# Antibody Fv variants against a DUF1871 protein

Target, a DUF1871 domain-containing protein from Bacillota: MIKMDVRKIINQWDPYSLFPYAPENEYETEIKKIESFVSRNNVKTDLSEFIESIFDFEDISEDKKTLDDIVEKILLV

Starting Fv, with VH and VL each numbered sequentially: VH: EVQLVESGGGLVQPGGSLRLSCAASGFTSTRRHIHWVRQAPGKGLEWVASILLKDGRTYYADSVKGRFTISADTSKNTAYLQMNSLRAEDTAVYYCARLRGRRFAYWGQGTLVTVSS VL: DIQMTQSPSSLSASVGDRVTITCRASQRIYDDRGLAWYQQKPGKAPKLLIYSASTLQSGVPSRFSGSRSGTDFTLTISSLQPEDFATYYCQQYDLSSGITFGQGTKVEIK

Here is the predicted structure of the unmutated complex.
């Protein structure tokens, strides 16, 4: 599996649907928080909960599968 | 309960102006786009304009650039579409909509704009 | 920029028929998240049926399904019901090209 950096994963995910309209650094704050978190904790369920806590989702329960895929990708970095 | 309500449609002559409103309620996020999507009679859906509520940036389809202006009043959770220099081809039902992920999960009821002599 | 071409533009079908509608992208789409299908009845706003190419929206009957092969993605109604006579639209939303809809497919009673 090809390793991807967290920035590429988050920008490709684009949970607020901001691209191509927003600049590429729109998620920089969230990216830095995730990078700091995974340097200390690589437990899948903990990372999933952390990501849920830092993004402002309207209804996160409908797209839990997408979040699981994103968490798995981040943990392979 | 999530709700989008359009208003301001009507009959207007070519070259005229009209302002549409989209009042949003029940959303937990104010950082996302509000979109206008229109549908000419008997035709398909066409994206028209978007405003990013986070910082007010605006985006337009080529067919409306320079004639339409989208704006927002975040204190009222309302977006506006100012339509100037209207043409017959602008005749359509105008929907406001919001995305969930990459899909338009939330639509208003639509407001009809008729541009006719 | 990506153009979406639906086929057919209209069809006539009977209750119980299997119906297939195809939407073709003018160039490769790498991100299935932006692939969606909508149903629209006269005088109503579009209603989301399928998102992320093949995920069924909550409350939508299981007779609706979506799939993708290359630049083609397909909406299938396995057994057409009276309430399914409507116009159907595909959508793409790509991170580099933005949002585009197909021109629609009208499904009519035979």
């Amino acid at each position: 599996m090809i390793k991807m950096d967290v920035r590429k994963i988050i920008n490709q995910w684009d949970p607020y649907s901001l691209f191509p309209y927003a600049p590429e650094n729109e998620y920089e704050t969230e990216i830095k928080k995730i990078e700091s978190f995974v340097s200390r904790n690589n437990v899948k369920t903990d990372l999933s909960e952390f990501i849920e806590s830092i993004f402002d989702f309207e209804d996160i329960s409908e797209d839990k599968k997408t979040l699981d895929d994103i968490v798995e990708k981040i943990l392979l970095v | 309960e999530v709700q989008l309500v359009e208003s301001g449609g009507g009959l207007v002559q070519p070259g005229g102006s009209l302002r549409l409103s989209c009042a949003a309620s029940g959303f937990t996020s104010t950082r996302r786009h509000i979109h206008w999507v229109r549908q000419a009679p008997g035709k398909g859906l066409e994206w028209v304009a978007s405003i990013l509520l986070k910082d007010g940036r605006t985006y337009y389809a080529d067919s409306v650039k320079g004639r339409f202006t989208i704006s927002a009043d975040t204190s009222k959770n309302t977006a506006y579409l100012q339509m100037n220099s209207l043409r017959a081809e602008d005749t359509a039902v105008y929907y406001c909509a919001r995305l969930r992920g990459r899909r338009f999960a939330y639509w208003g009821q639509g407001t009809l704009v008729t541009v006719s002599s | 920029d990506i153009q979406m071409t639906q086929s057919p533009s209209s069809l006539s079908a009977s209750v119980g028929d299997r119906v297939t509608i195809t939407c073709r992208a003018s160039q490769r789409i790498y991100d299935d998240r932006g692939l969606a299908w909508y149903q629209q009845k006269p005088g109503k706003a579009p209603k989301l049926l399928i998102y992320s190419a093949s995920t069924l929206q909550s409350g939508v009957p299981s007779r609706f399904s979506g799939s993708r092969s290359g630049t083609d993605f397909t909406l299938t109604i396995s057994s057409l019901q009276p309430e399914d006579f409507a116009t159907y639209y595909c959508q793409q939303y790509d991170l580099s090209s933005g949002i585009t809809f197909g021109q629609g497919t009208k499904v009519e009673i035979k």

Every structure and effect described here comes from computational prediction, not from measurement.

## 1. VH R100K

In CDR-H3, VH R100 rests against target D59 and forms a salt bridge with target E62. How does lysine fare there?

Result: Computed binding goes up, and this variant becomes the template. VH K100 keeps the positive charge beside an acidic patch but only grazes target D59, so the contacts do not explain the gain.

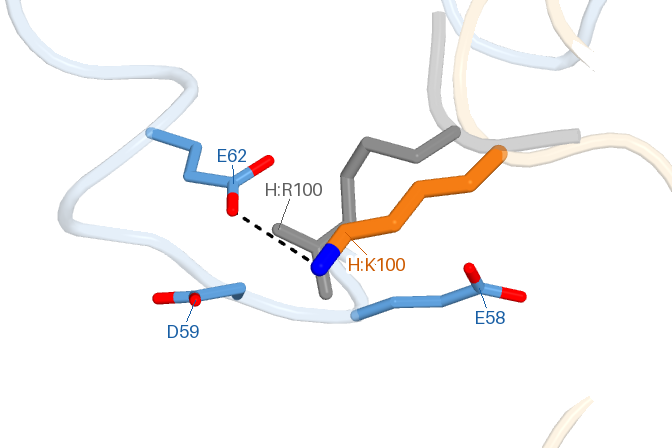
VH R100K near target E58, D59 and E62, with the old side chain gray, the new one orange and target residues blue. Here and below, any dashes link polar atoms that lie close in one sampled model; a bond that most other predictions lack is treated as absent in the text.

## 2. VH R32E/H33D with VL R33K

VH R32 touches target Y16 and hydrogen-bonds to the target's D56 backbone, while VH H33 meets target L18 and Y21. VL R33 bonds to the backbone of target Q12 and W13. What follows from two acids and a lysine?

Result: The variant is predicted to be severely damaging, and the Fv cannot be placed reliably. The acidic target may repel the new carboxylates, though no single swap can be blamed.

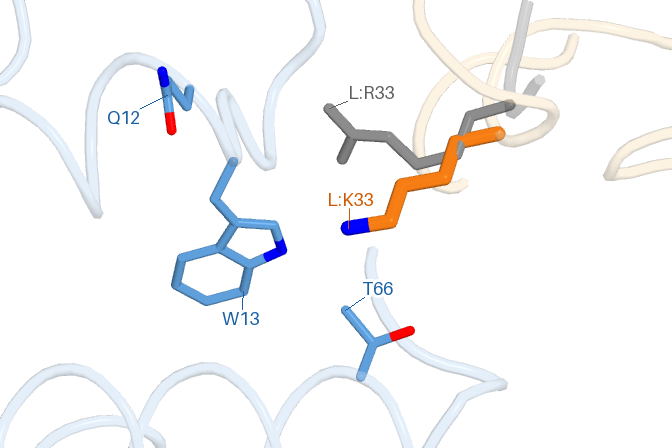
VL R33K with target Q12, W13 and T66.

## 3. VH G101D

VH G101 hydrogen-bonds through its backbone to target S17. What does adding an aspartate side chain do?

Result: The swap is predicted to be advantageous and joins the template. VH D101 sits near the like charge of target D63, and VH R102 loses a hydrogen bond to target S17. However, VH R98 gains a salt bridge with target E58, while VH L99 and K100 settle against target S17 and E62, respectively. The benefit may come from this loop adjustment.

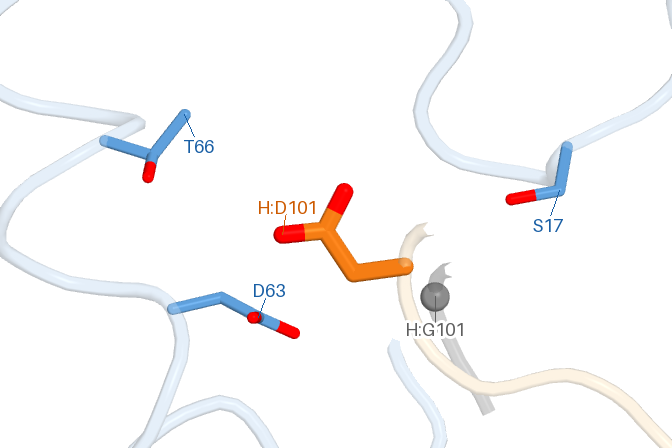
VH G101D with target S17, D63 and T66.

## 4. VL Y30D

VL Y30, in CDR-L1, has no lasting contact with the target. Does aspartate make a difference?

Result: Computed binding is about the same, and the template stays. VL D30 is equally unengaged, which probably explains the tolerance.

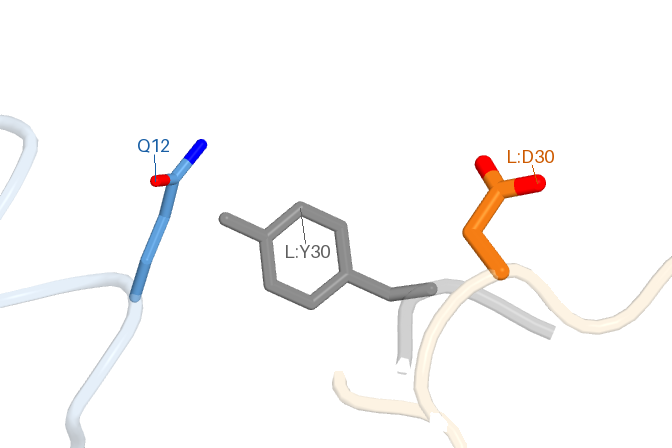
VL Y30D with target Q12.

## 5. VL S96Y

VL S96, in CDR-L3, brushes target P20. What happens with a tyrosine ring here?

Result: Computed binding goes down sharply, so the swap is dropped. The ring still only brushes target P20. VH H33 and H35 lose hold of target Y21, with VH H33 bonding instead to the target's Y16 backbone. The added bulk seems to disturb the neighboring fit.

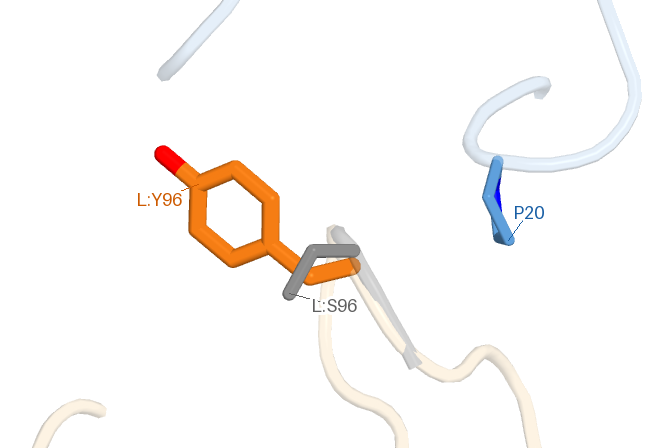
VL S96Y with target P20.

## 6. VH R32Y/K100Y/R102V

VH R32 engages target Y16 and D56, and VH K100 now forms a salt bridge with target E62. VH R102 hydrogen-bonds to target Q12, W13 and S17. How do uncharged replacements compare?

Result: They underperform badly in silico, giving no trustworthy binding mode. Losing so much positive charge against an acidic surface is a plausible cause, but the individual effects are unresolved.

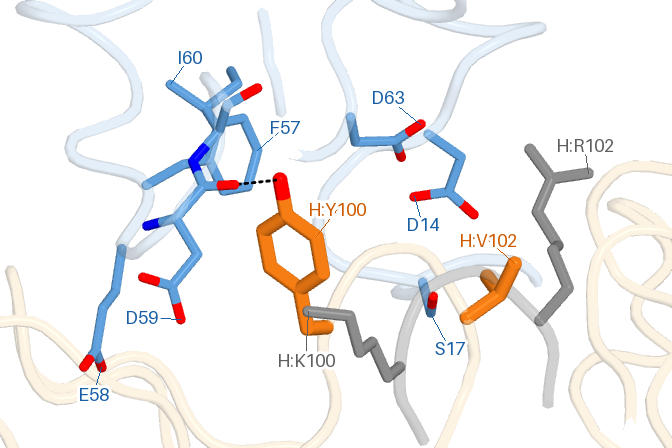
VH K100Y/R102V with target residues including D14, S17, E58, D59 and D63.

## 7. VH R31V/R102A with VL D94F

VH R31 lies against target Y16, bonds to the target's E26 backbone and pairs with target E30. VH R102 bonds to target Q12, W13 and S17, while VL D94 skims target P20. What if all three become hydrophobic?

Result: Computed binding drops steeply, and the arrangement of the complex becomes uncertain. Valine and alanine cannot supply arginine's side-chain hydrogen bonds, although any of the swaps could be responsible.

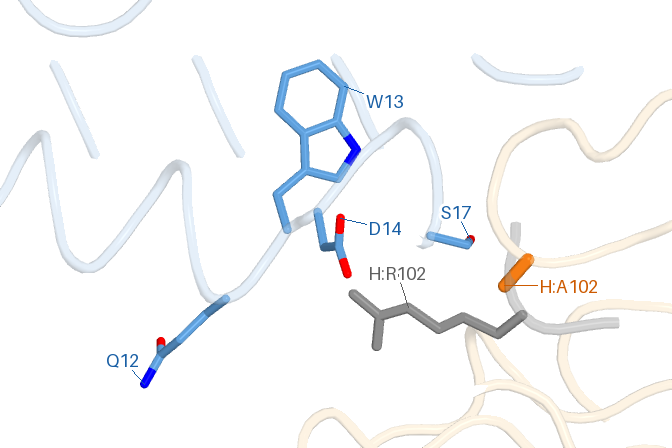
VH R102A with target Q12, W13, D14 and S17.

## 8. VL D94F

VL D94 makes only glancing contact with target P20. What does phenylalanine do on its own?

Result: This swap alone is predicted to be strongly damaging. The ring merely grazes target F19 and P20, and the Fv shifts, with VH R31 leaving target Y16, E26 and E30 for target D56. The aspartate may help shape CDR-L3 and so orient the whole Fv.

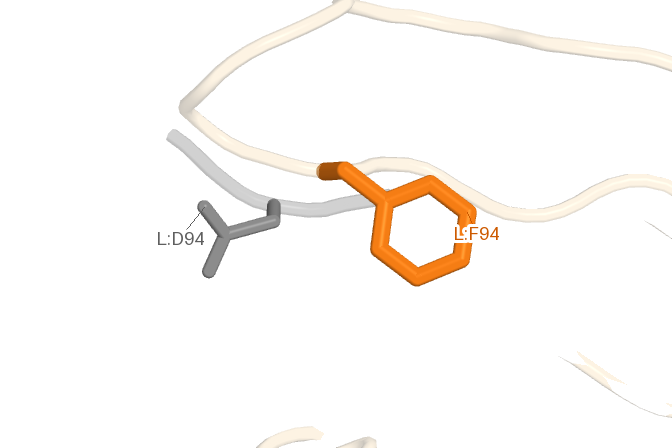
VL D94F, with no target residue near enough to draw.

## 9. VH S29T/D101N with VL D94F

VH S29 hydrogen-bonds to target D56, VH D101 sits near target D63, and VL D94 skims target P20. How does the phenylalanine fare alongside two conservative swaps?

Result: The variant falls far below the template in silico. VH N101 trades charge repulsion for a hydrogen bond with target D63, but VH T29 disengages and VH R31 again leaves target Y16, E26 and E30. The resemblance to variant 8 points to VL D94F.

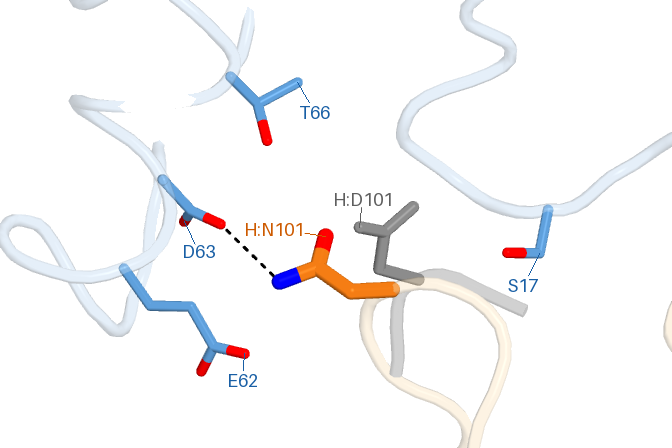
VH D101N with target S17, E62, D63 and T66.

## 10. VH H33N/Y59L with VL G98F

VH H33 and Y59 both lie against target Y21 and bond to its backbone, also reaching target L18 and A22, respectively. VL G98 lightly contacts target P20 and Y21. What comes of reshaping this cluster?

Result: Computed binding goes far down, and no dependable complex emerges. Removing two rings and adding one in place of glycine probably spoils the fit around target Y21.

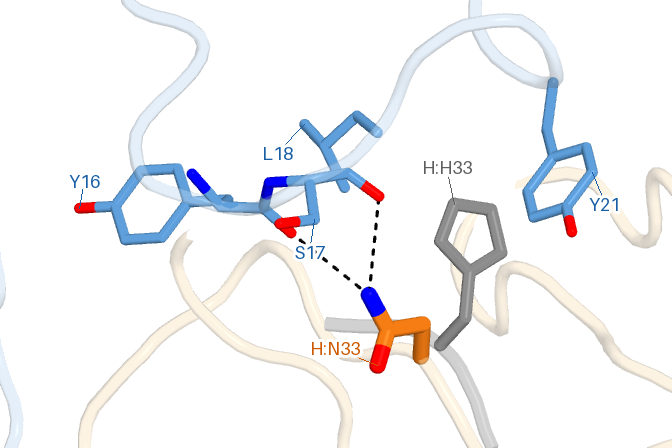
VH H33N with target Y16, S17, L18 and Y21.

## 11. VL Y30H/S96G/I99L

VL Y30 has no stable partner, and VL S96 brushes target P20. VL I99 holds target Y21 through close contact and a backbone hydrogen bond. How do histidine, glycine and leucine perform?

Result: Together they are predicted to be highly damaging, leaving the Fv without a reliable position. Glycine may loosen CDR-L3, or leucine's different branching may fit target Y21 poorly.

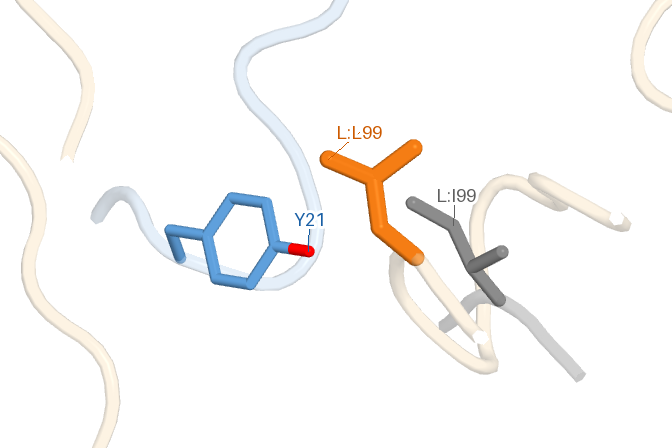
VL I99L with target Y21.

## 12. VL L95A

VL L95 lies across target Q12, D14 and F19. What is the effect of trimming it to alanine?

Result: The swap is predicted to be tolerated, with little change, and is not kept. VL A95 only skims target F19 and P20, but VH R102 gains a salt bridge with target D14, which may compensate.

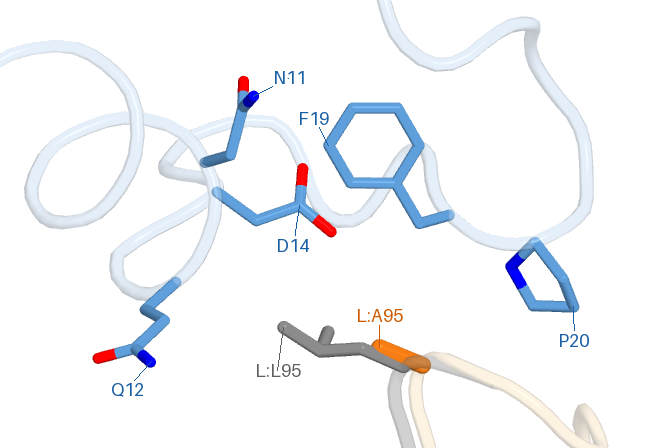
VL L95A with target N11, Q12, D14, F19 and P20.

## 13. VH R31T

VH R31 reaches from CDR-H1 to target Y16, E26 and E30. How does a short, polar threonine compare?

Result: It underperforms by a wide margin in silico. VH T31 bonds to target D56 instead, while VH R32 loses target Y16 and VH H33 loses target Y21. Arginine's length and charge appear to keep this loop aligned.

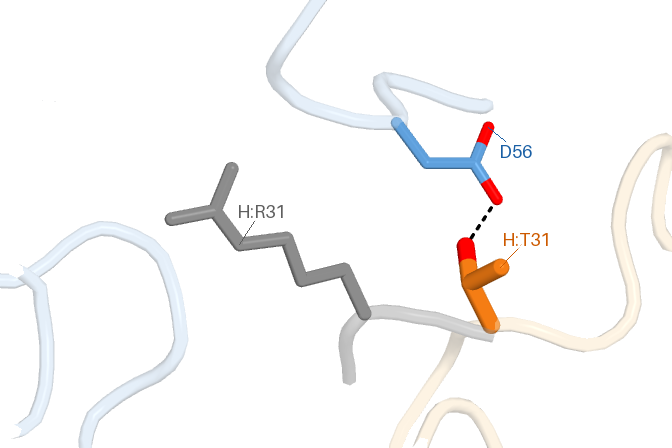
VH R31T with target D56, the old binder overlaid on the new pose.

## 14. VH S50D

VH S50, in CDR-H2, sits just within reach of target Y21. What does a carboxylate do here?

Result: Computed binding goes down, and the template is unchanged. VH D50 finds no steady partner, and target Y21 loses contacts with VH H33, VH H35 and VL I99. A charge is probably costly beside this aromatic site.

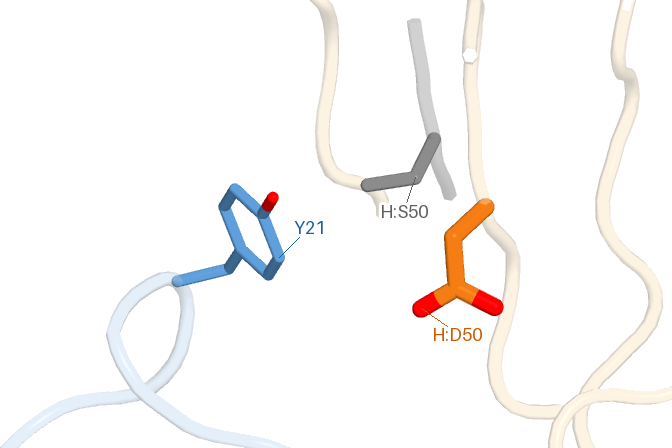
VH S50D with target Y21.

## 15. VH H33L/L52I/D101G

VH H33 touches target L18 and Y21, bonding to the latter's backbone. VH L52 grazes target L18 and E26, and VH D101 lies near target D63. What do two aliphatic swaps and a return to glycine bring?

Result: The variant outperforms the template in silico and replaces it. VH L33 keeps both hydrophobic contacts without the hydrogen bond, VH I52 nestles against target L18, and VH G101 regains its backbone bond to target S17. Elsewhere, VH R31 adds a salt bridge with target E26, and VL Y51 bonds to target E62. Snugger packing and less repulsion may both help, but no swap is isolated.

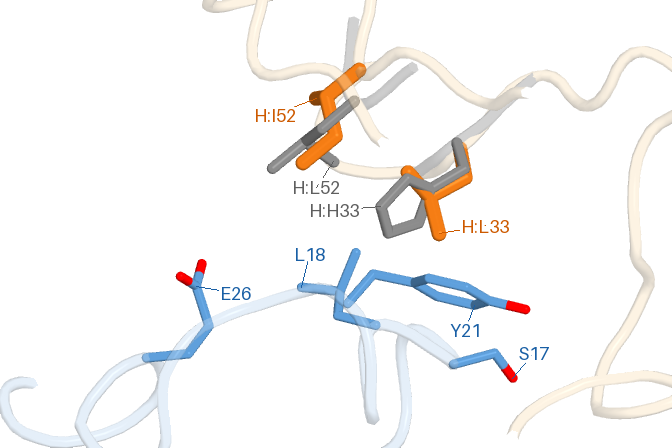
VH H33L/L52I with target S17, L18, Y21 and E26.

## 16. VH R98K with VL S96Y/S97N

VH R98 forms a salt bridge with target E58, while VL S96 and S97 lightly touch target P20. How does this combination fare?

Result: It is predicted to be very damaging and is discarded. VH K98 pairs with target D59 instead, VL Y96 still skims target P20, and VL N97 disengages. VH L33 loses target Y21, echoing variant 5 and suggesting that VL S96Y contributes.

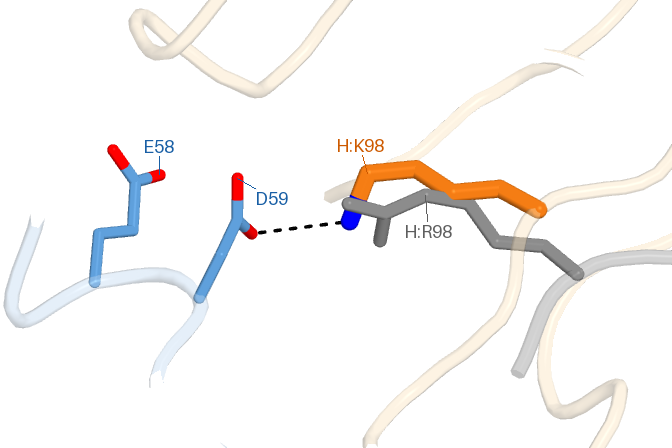
VH R98K with target E58 and D59.

## What the predictions favor

The best design is variant 15, which differs from the start by VH H33L/L52I/R100K: VH: EVQLVESGGGLVQPGGSLRLSCAASGFTSTRRLIHWVRQAPGKGLEWVASIILKDGRTYYADSVKGRFTISADTSKNTAYLQMNSLRAEDTAVYYCARLKGRRFAYWGQGTLVTVSS VL: DIQMTQSPSSLSASVGDRVTITCRASQRIYDDRGLAWYQQKPGKAPKLLIYSASTLQSGVPSRFSGSRSGTDFTLTISSLQPEDFATYYCQQYDLSSGITFGQGTKVEIK

Its computed binding is far better than that of the starting Fv, with moderate confidence in the modelled interface.

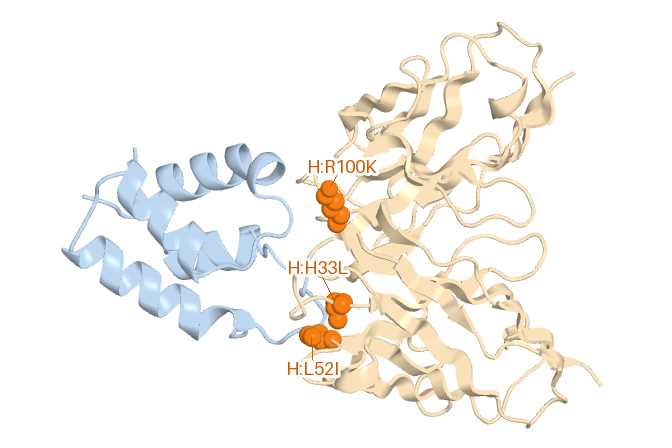
The final complex, target pale blue and binder pale orange, with side chains that differ from the start as orange spheres.

The predictions favor long, positive side chains facing the target's acids: VH R31 and R57 at the target's E26–E30 helix, and VH R98, K100 and R103 at target E58, D59 and E62. The target's Y16–A22 loop suits a close hydrophobic fit, with aliphatic VH L33 and I52 at target L18, and aromatic VH W47 and Y59 at target Y21. VH R32, VH R102, VL R33 and VL Y93 donate hydrogen bonds to the target backbone. At VH 101, the choice between glycine and aspartate may depend on the surrounding residues.

VL 30 and 95 are predicted to tolerate the single swaps tried. The predictions argue against shortening VH R31 to threonine, removing several positive charges together, placing an acid beside target Y21, or putting bulky rings at VL 94 or 96, even though those two positions hardly contact the target.